# Designing a minibinder for a bacterial cupin domain-containing protein

The target is a bacterial cupin domain-containing protein: MDVKLKHLESIPAYRGPHAIEGIRFRPAGSALGVSAWGMNVLEIDAGCTHYPEHDHAGDGQEEVYVVLRGSARLRVGDHETELVEGDLVRVGPDTVRKILPGDRGVTVLALGGTPGKVFESSLG

The starting binder, of 70 residues: GEEEEELTDDELLQGFIYFLMDGGYPNDIDVNESSDEELLEYLKQNPDVFRAAYSMYRSVEKYKKKRKKR

Here is the predicted structure of the unmutated complex.
Amino acid sequence: MDVKLKHLESIPAYRGPHAIEGIRFRPAGSALGVSAWGMNVLEIDAGCTHYPEHDHAGDGQEEVYVVLRGSARLRVGDHETELVEGDLVRVGPDTVRKILPGDRGVTVLALGGTPGKVFESSLG
Amino acid sequence: GEEEEELTDDELLQGFIYFLMDGGYPNDIDVNESSDEELLEYLKQNPDVFRAAYSMYRSVEKYKKKRKKR
């Protein structure tokens, strides 16, 4: 039976030289062997502002963020929207975004994929 | 067009980590089990991922410059 089960905390957070202070990135997609989309877990400590502001115009990836624990504010340009546990938000590739943790930090499941594109890694 | 500035290995890897933090795709390498040299070889063998890592680093730097200007 091809079933993989992982507890969130059992997936080691990345600790390599490019880790970001105040942020734990857990490579859940790799740990589960997901082959059709990207998914990883991001934990941002309260008070941490190091999650970078960015867009995905260069790679075309759309994203959904799911708040698993805690709360955050999603900044898009001059707008901020509060995200609480259980919220799901889609951000298109061209939209600048920054995630700011709430007073108790935030744990986010980030899902990524290319709009309108079927998985094609087996060409050839 | 756009400028084709090369990134150092460290900058490229930082962009890769940024990309993965956002649910980057695909998932066929485990950063917790790979050396920097292995990650760089992976990017070399996977041009689309290389481009995503590159673009992510450039995007982060672009918005750092915009915020400092204000």
């Amino acid at each position: 039976m091809d079933v993989k089960l992982k507890h969130l905390e059992s997936i080691p957070a990345y600790r390599g030289p490019h880790a970001i202070e105040g942020i734990r990135f857990r490579p859940a997609g790799s740990a589960l062997g997901v082959s059709a989309w990207g998914m990883n877990v991001l934990e941002i400590d309260a008070g941490c502002t190091h999650y970078p502001e960015h867009d995905h115009a260069g790679d075309g990836q759309e994203e959904v963020y799911v708040v698993l624990r805690g709360s955050a504010r999603l900044r898009v340009g001059d707008h901020e929207t509060e995200l609480v546990e259980g919220d799901l938000v889609r951000v298109g590739p061209d939209t600048v975004r920054k995630i700011l943790p709430g007073d108790r930090g935030v744990t986010v499941l980030a899902l990524g994929g290319t709009p309108g594109k079927v998985f094609e890694s087996s060409l050839g | 067009g756009e400028e084709e500035e090369e990134l150092t290995d460290d900058e490229l890897l930082q962009g890769f980590i940024y990309f993965l933090m956002d649910g980057g795709y695909p998932n066929d390498i485990d950063v917790n089990e790979s050396s920097d040299e292995e990650l760089l070889e992976y990017l070399k063998q996977n041009p689309d991922v290389f481009r995503a890592a590159y673009s992510m680093y450039r995007s982060v730097e672009k918005y750092k410059k915009k915020r400092k200007k204000r």

All structures and binding outcomes here come from computation, and none has been measured.

## Round 1: Y25W, D36S, Y63L

This variant's predicted affinity comes out even with that of the parent, the best design so far, which changes only when a variant beats it. Binder Tyr25 lies along target Ser35 to Gly38, whereas tryptophan only grazes the surface. Binder position 36 stays peripheral. Leu63 still packs on target Glu53, His54 and Val96 but loses tyrosine's hydrogen bond to Asp55, which therefore seems dispensable.

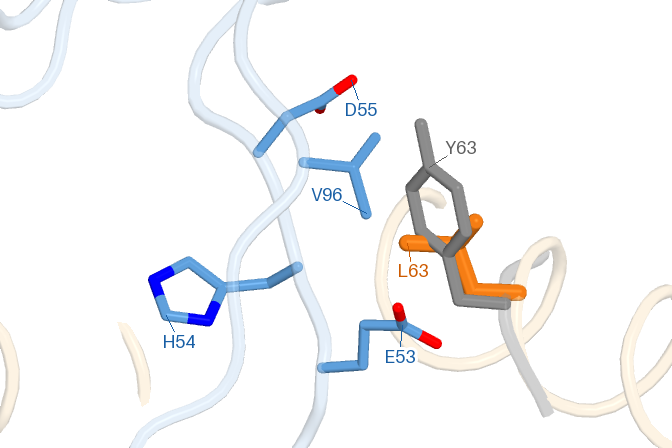
Y63L beside target Glu53, His54, Asp55 and Val96, with the old side chain gray, the new one orange and target residues blue. Dashes in these pictures mark polar contacts in a single prediction; a bond that most other predictions lack is treated as absent in the text.

## Round 2: I17L

I17L leaves the modelled hold on the target about as it was. Leucine, like isoleucine, packs from the binder's second helix against target Tyr14, His18 and Phe25. This aromatic patch appears to accept either branching pattern.

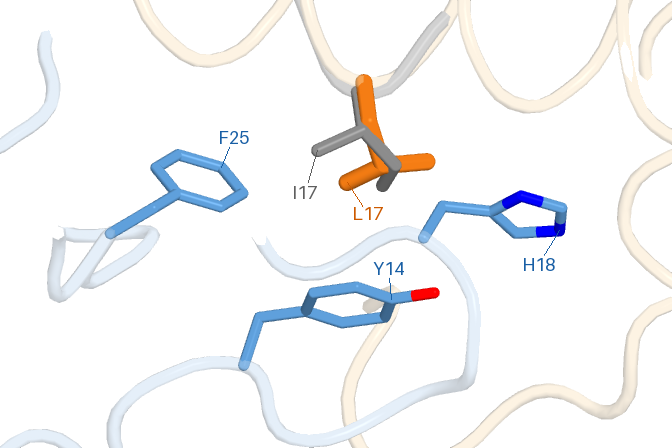
I17L with target Tyr14, His18 and Phe25.

## Round 3: F19Y, S55A, S59A

These replacements are expected to weaken binding. Binder Tyr19 trades phenylalanine's packing on target His56 and Gln61 for a hydrogen bond to Gln61. In the binder's fourth helix, Ala55 still meets target Gly58, but Ala59 cannot make serine's hydrogen bonds to target Asp55, and binder Lys62 loses its salt bridge there. Releasing Asp55 is a plausible cause, though no replacement is tested alone.

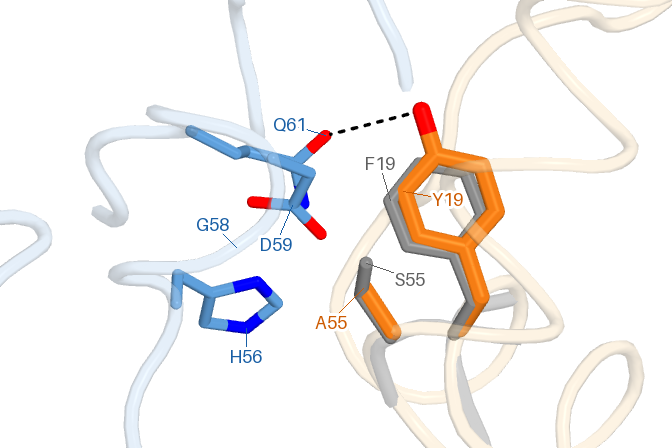
F19Y and S55A near target His56, Gly58, Asp59 and Gln61.

## Round 4: F19M

Predicted affinity after F19M stands above the parent's, so this variant becomes the parent. Methionine gives up the ring's packing on target His56 and Gln61 and finds no steady contact. Meanwhile, the backbone of binder Asp22 to Gly24 gains hydrogen bonds to target Asn40 and Glu63. A flexible side chain may let that segment settle better than a rigid ring does.

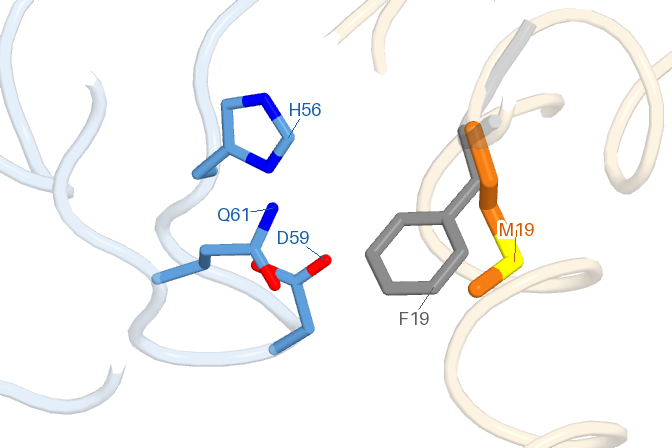
F19M near target His56, Asp59 and Gln61.

## Round 5: D10E, Y25F, Y63R

For the binder carrying these replacements, computed association is on par with the parent. Binder Glu10 hydrogen-bonds to target His18, where aspartate only packed. Binder Phe25 keeps tyrosine's contact with target Trp37 and adds Gly38. Arg63 holds target Glu53 and Val96 but lets go of His54 and Asp55. Gains and losses may cancel.

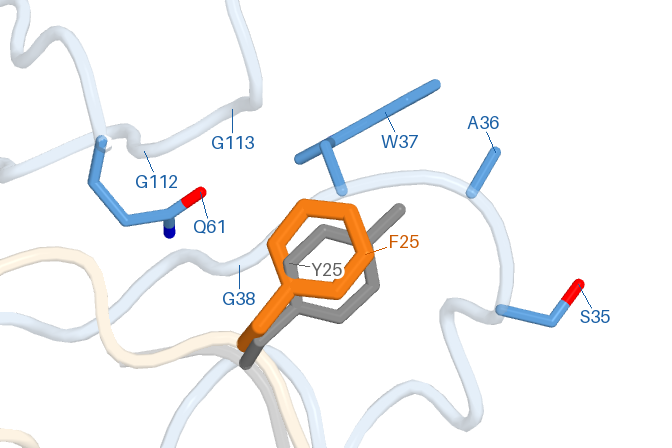
Y25F near target Ser35 to Gly38, Gln61, Gly112 and Gly113.

## Round 6: I17Q, G23A, D36S

This variant is predicted to be a weaker binder than the parent. Binder Gln17 keeps isoleucine's aromatic neighbors but brings them a polar amide, probably a poorer match. In the binder's loop, Ala23 packs on target Gly38, and its backbone bonds to Met39 in place of Glu63. Ser36 remains marginal. Either the added polarity or the lost glycine flexibility could be responsible.

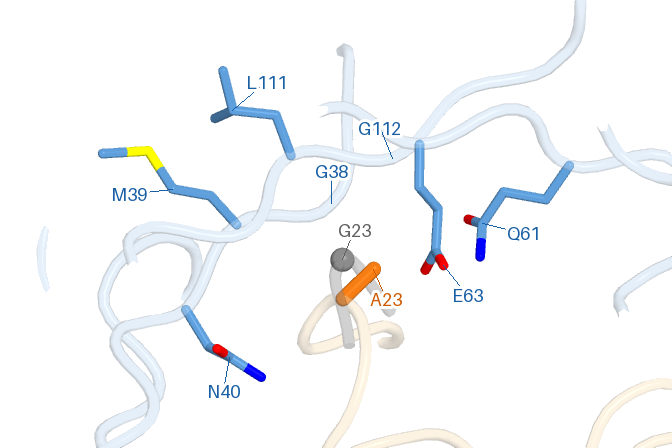
G23A among target Gly38, Met39, Asn40, Glu63 and Gly112.

## Round 7: Q14Y, M56A, R70L

Modelled affinity comes out even with the parent's. Binder Tyr14 packs on target His18 without glutamine's hydrogen bond to its backbone. Ala56 is too short to reach target His54 and His56 as methionine does, and terminal Leu70 loses only a glancing contact. None of the lost interactions looks essential in this combination.

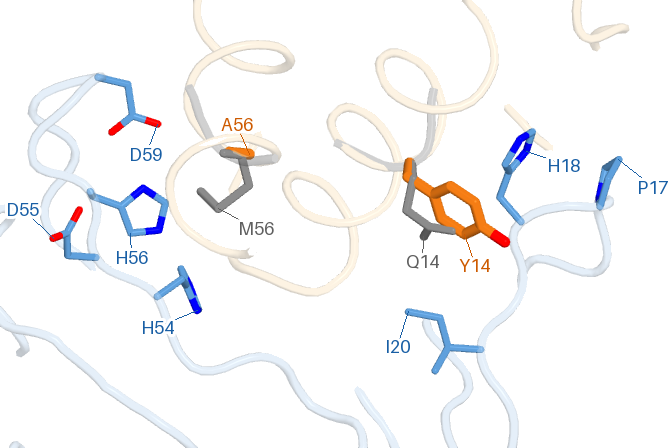
Q14Y and M56A near target His18, His54 and His56.

## Round 8: D10E, G24S, Y63Q

Together these leave the predicted hold tighter, and all are carried into the new parent. Binder Glu10 only brushes target His18, which binder Asp36 now hydrogen-bonds. Ser24 lightly touches target residues including His56, Gln61 and Glu63, while the backbone bonds gained in round 4 disappear. Gln63 keeps tyrosine's packing on target Glu53 and Val96 but not on His54 or Asp55. Binder Met21 regains contact with target Leu42. The contacts do not clearly explain the gain, and no single replacement can be credited.

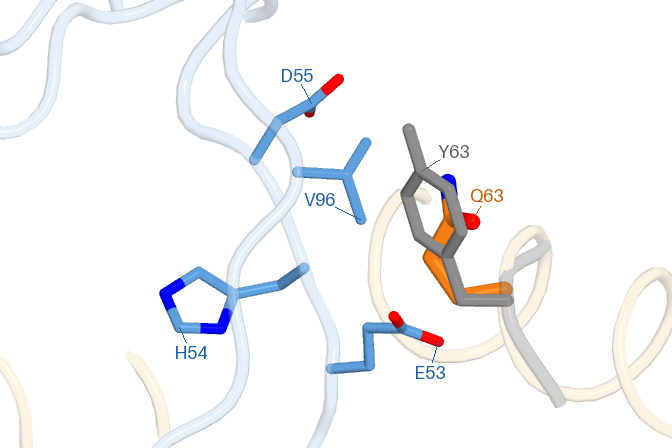
Y63Q with target Glu53, His54, Asp55 and Val96.

## Round 9: D30Q, V31A, A52V

This set is expected to weaken binding. Binder Gln30 gains a hydrogen bond to target Ser30, and Val52 packs more closely than alanine on target Asp59. However, Ala31 keeps only target Tyr14, losing Phe25, and binder Met21 slips off target Ile20 and Ile23. Disturbed hydrophobic packing may outweigh the additions at the edge.

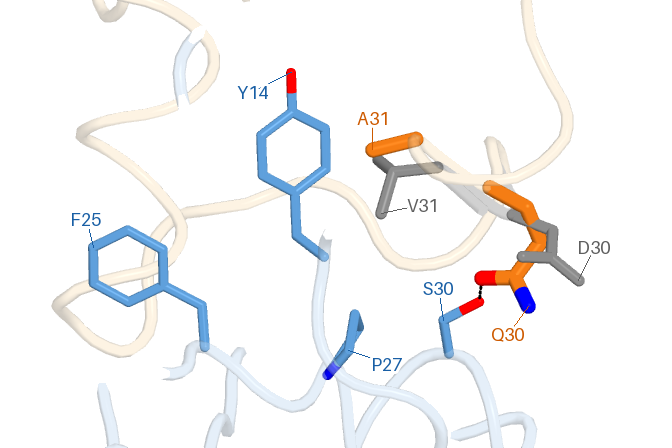
V31A and D30Q with target Tyr14, Phe25, Pro27 and Ser30.

## Round 10: Q14N, S55E, S59A

Computed affinity after these replacements stands far below the parent's. The shorter binder Asn14 loses the bond to the backbone of target His18. Glu55 leaves target Gly58, perhaps repelled by nearby target Asp55 and Asp59, and Ala59 again forfeits the bonds to Asp55. Since round 7 tolerated losing the His18 bond, the fourth helix is the likelier source of the drop.

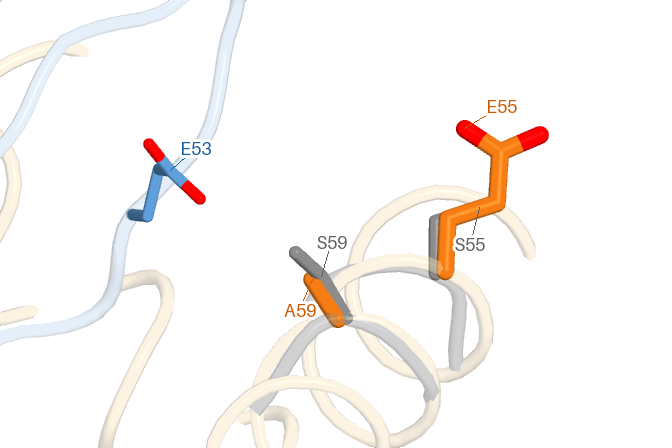
S59A and S55E near target Glu53, with the old binder laid onto the new pose.

## Round 11: D22M, Y25I, D36R

With these replacements, predicted association is strongly disfavored relative to the parent. Binder Asp22 hydrogen-bonds to target Tyr51, His54, His56 and Tyr65, a network that methionine replaces with packing alone. Ile25 shifts from target Gln61 to Pro27 and Asn40, and Arg36 loses the bond to target His18. The pocket's hydrogen-bond donors suit a carboxylate, making D22M the main suspect, though it is not isolated.

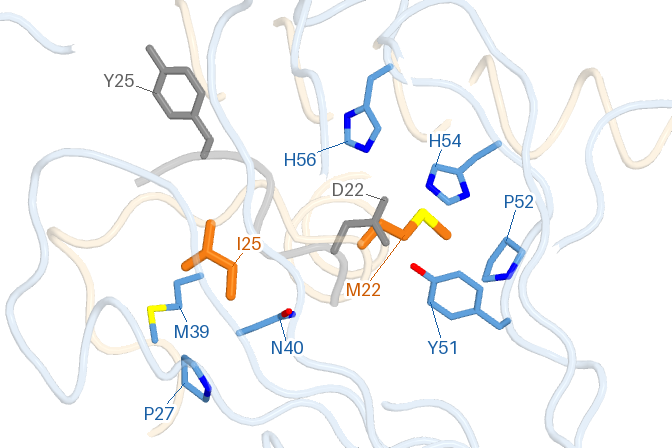
D22M and Y25I with target Pro27, Asn40, Tyr51, His54 and His56.

## Round 12: Y18E, D30N, S59D

This variant is modelled as a much weaker binder than the parent. Binder Glu18 loses the tyrosine ring's packing on target Ile20 and Pro52, and Asn30 stays peripheral. Binder Asp59 swaps serine's hydrogen bonds for a like charge beside target Asp55. Both lost packing and repulsion probably contribute.

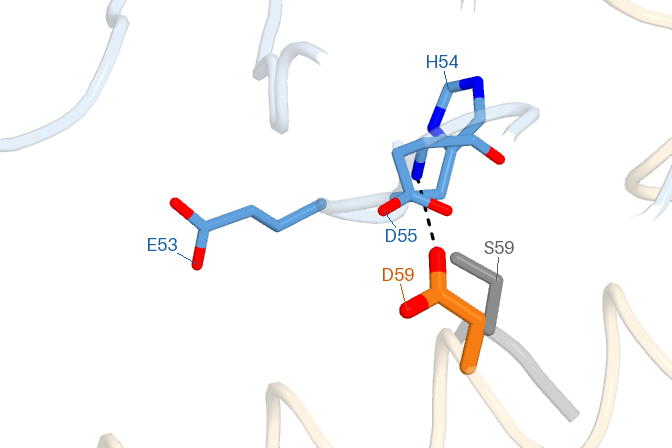
S59D beside target Glu53, His54 and Asp55.

## Round 13: Y25Q

The Y25Q variant's predicted affinity comes out even with the parent's. Glutamine rests on target Trp37, whereas tyrosine rests on Gln61, so this binder loop position apparently needs no ring. Binder backbone bonds to target Asn40 and Glu63 return without a net benefit, suggesting that they alone do not decide the outcome.

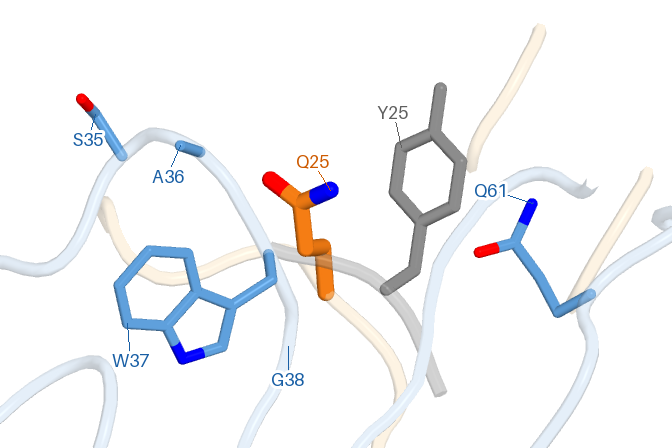
Y25Q near target Ser35 to Gly38 and Gln61.

## Round 14: E10D, L20V, S24G

These leave the computed hold looser. Two are reversions: binder Asp10 packs on target His18 again, and Gly24 loses most of serine's light contacts. Val20 keeps leucine's packing on target Phe25 and its backbone bond to Asn40, but neighboring Met21 loses target Ile23. The cost could come from the reversions, the shorter valine or both.

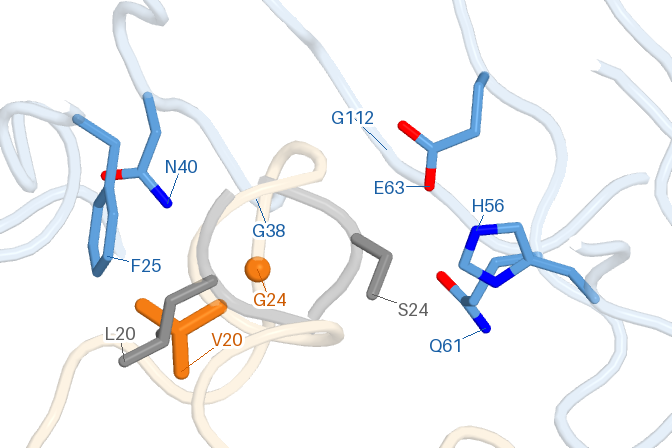
S24G and L20V with target Phe25, Gly38, Asn40, Gln61 and Glu63.

## Round 15: Y18W

Y18W is expected to weaken binding. Binder Trp18 packs on target Ile20 and Pro52 just as tyrosine does, so the contacts do not explain the loss. The larger ring may simply fit less comfortably.

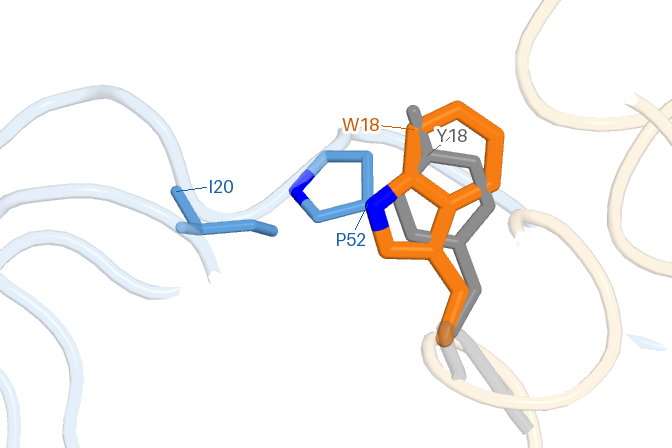
Y18W against target Ile20 and Pro52.

## Round 16: V31I

Predicted affinity after V31I stands below the parent's. Binder Ile31 keeps target Tyr14 but exchanges Phe25 for Pro27. Alanine also lost Phe25 in round 9, which suggests that valine is the size that fits between the two rings.

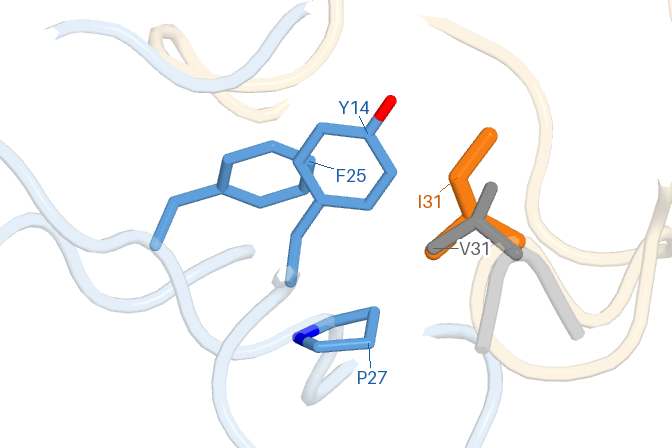
V31I with target Tyr14, Phe25 and Pro27.

## Round 17: S35T

For the binder carrying S35T, modelled association is on par with the parent. Neither serine nor threonine steadily contacts the target from this loop position, so the extra methyl group probably has little to act on.

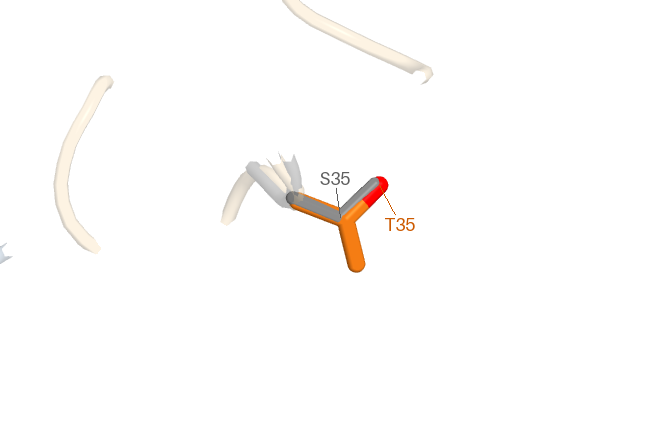
S35T, with no target residue close enough to be drawn.

## Round 18: L20I, P26A, S55A

This variant is predicted to be a weaker binder than the parent. Binder Ile20 preserves leucine's contacts with target Phe25 and Asn40, yet Met21 again loses target Ile23, as it did beside valine. Ala26 gives up proline's packing on target Ser35 and Trp37, while Ala55 still meets target Gly58. Branching near the backbone at position 20, or a more flexible loop, could explain the loss.

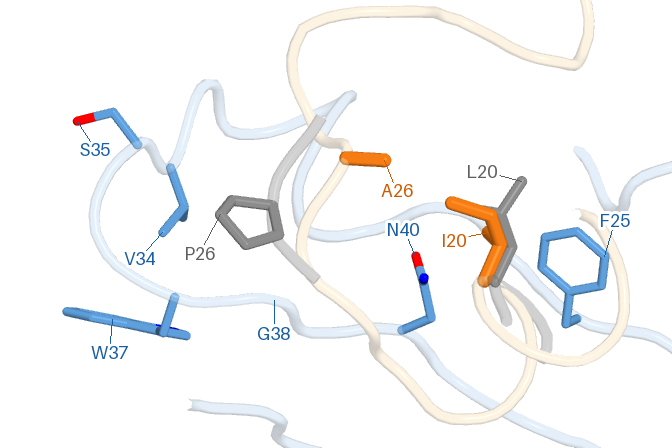
L20I and P26A with target Phe25, Ser35, Trp37 and Asn40.

## What the target wants from a binder

The best design is the round 8 variant, which carries D10E, F19M, G24S and Y63Q and is predicted to bind better than the start: GEEEEELTDEELLQGFIYMLMDGSYPNDIDVNESSDEELLEYLKQNPDVFRAAYSMYRSVEKQKKKRKKR

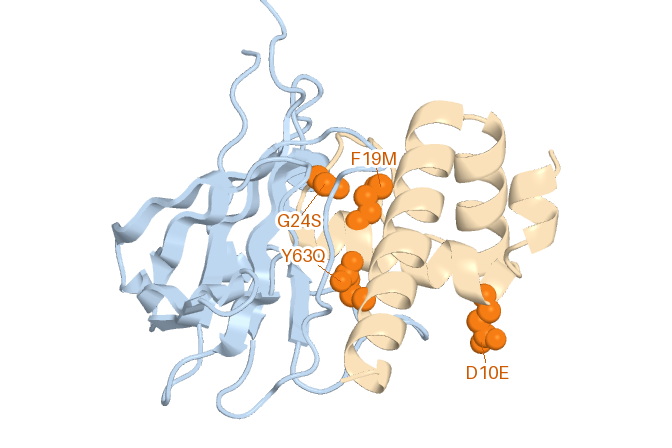
The final complex, with the target pale blue, the binder pale orange and side chains that differ from the start as orange spheres.

The predictions favor a closely fitted hydrophobic face against target Tyr14, Ile20, Ile23, Phe25 and Pro52. On the binder, that means isoleucine or leucine at 17, Tyr18, Leu20, Val31 and an undisturbed Met21, which is never itself varied. Extra bulk at 18 or 31 is disfavored, and methionine beats phenylalanine at 19.

They also favor keeping binder Asp22 in the pocket of target Tyr51, His54, His56 and Tyr65, and binder Ser59 bonded to target Asp55. That evidence comes from combined replacements, as does the support for binder Gly23, Pro26 and the trio of Glu10, Ser24 and Gln63.

Binder positions 25, 35 and 63 appear permissive. The predictions argue against acidic side chains at binder 55 and 59, a nonpolar one at 22, and trading central packing for hydrogen bonds at the rim.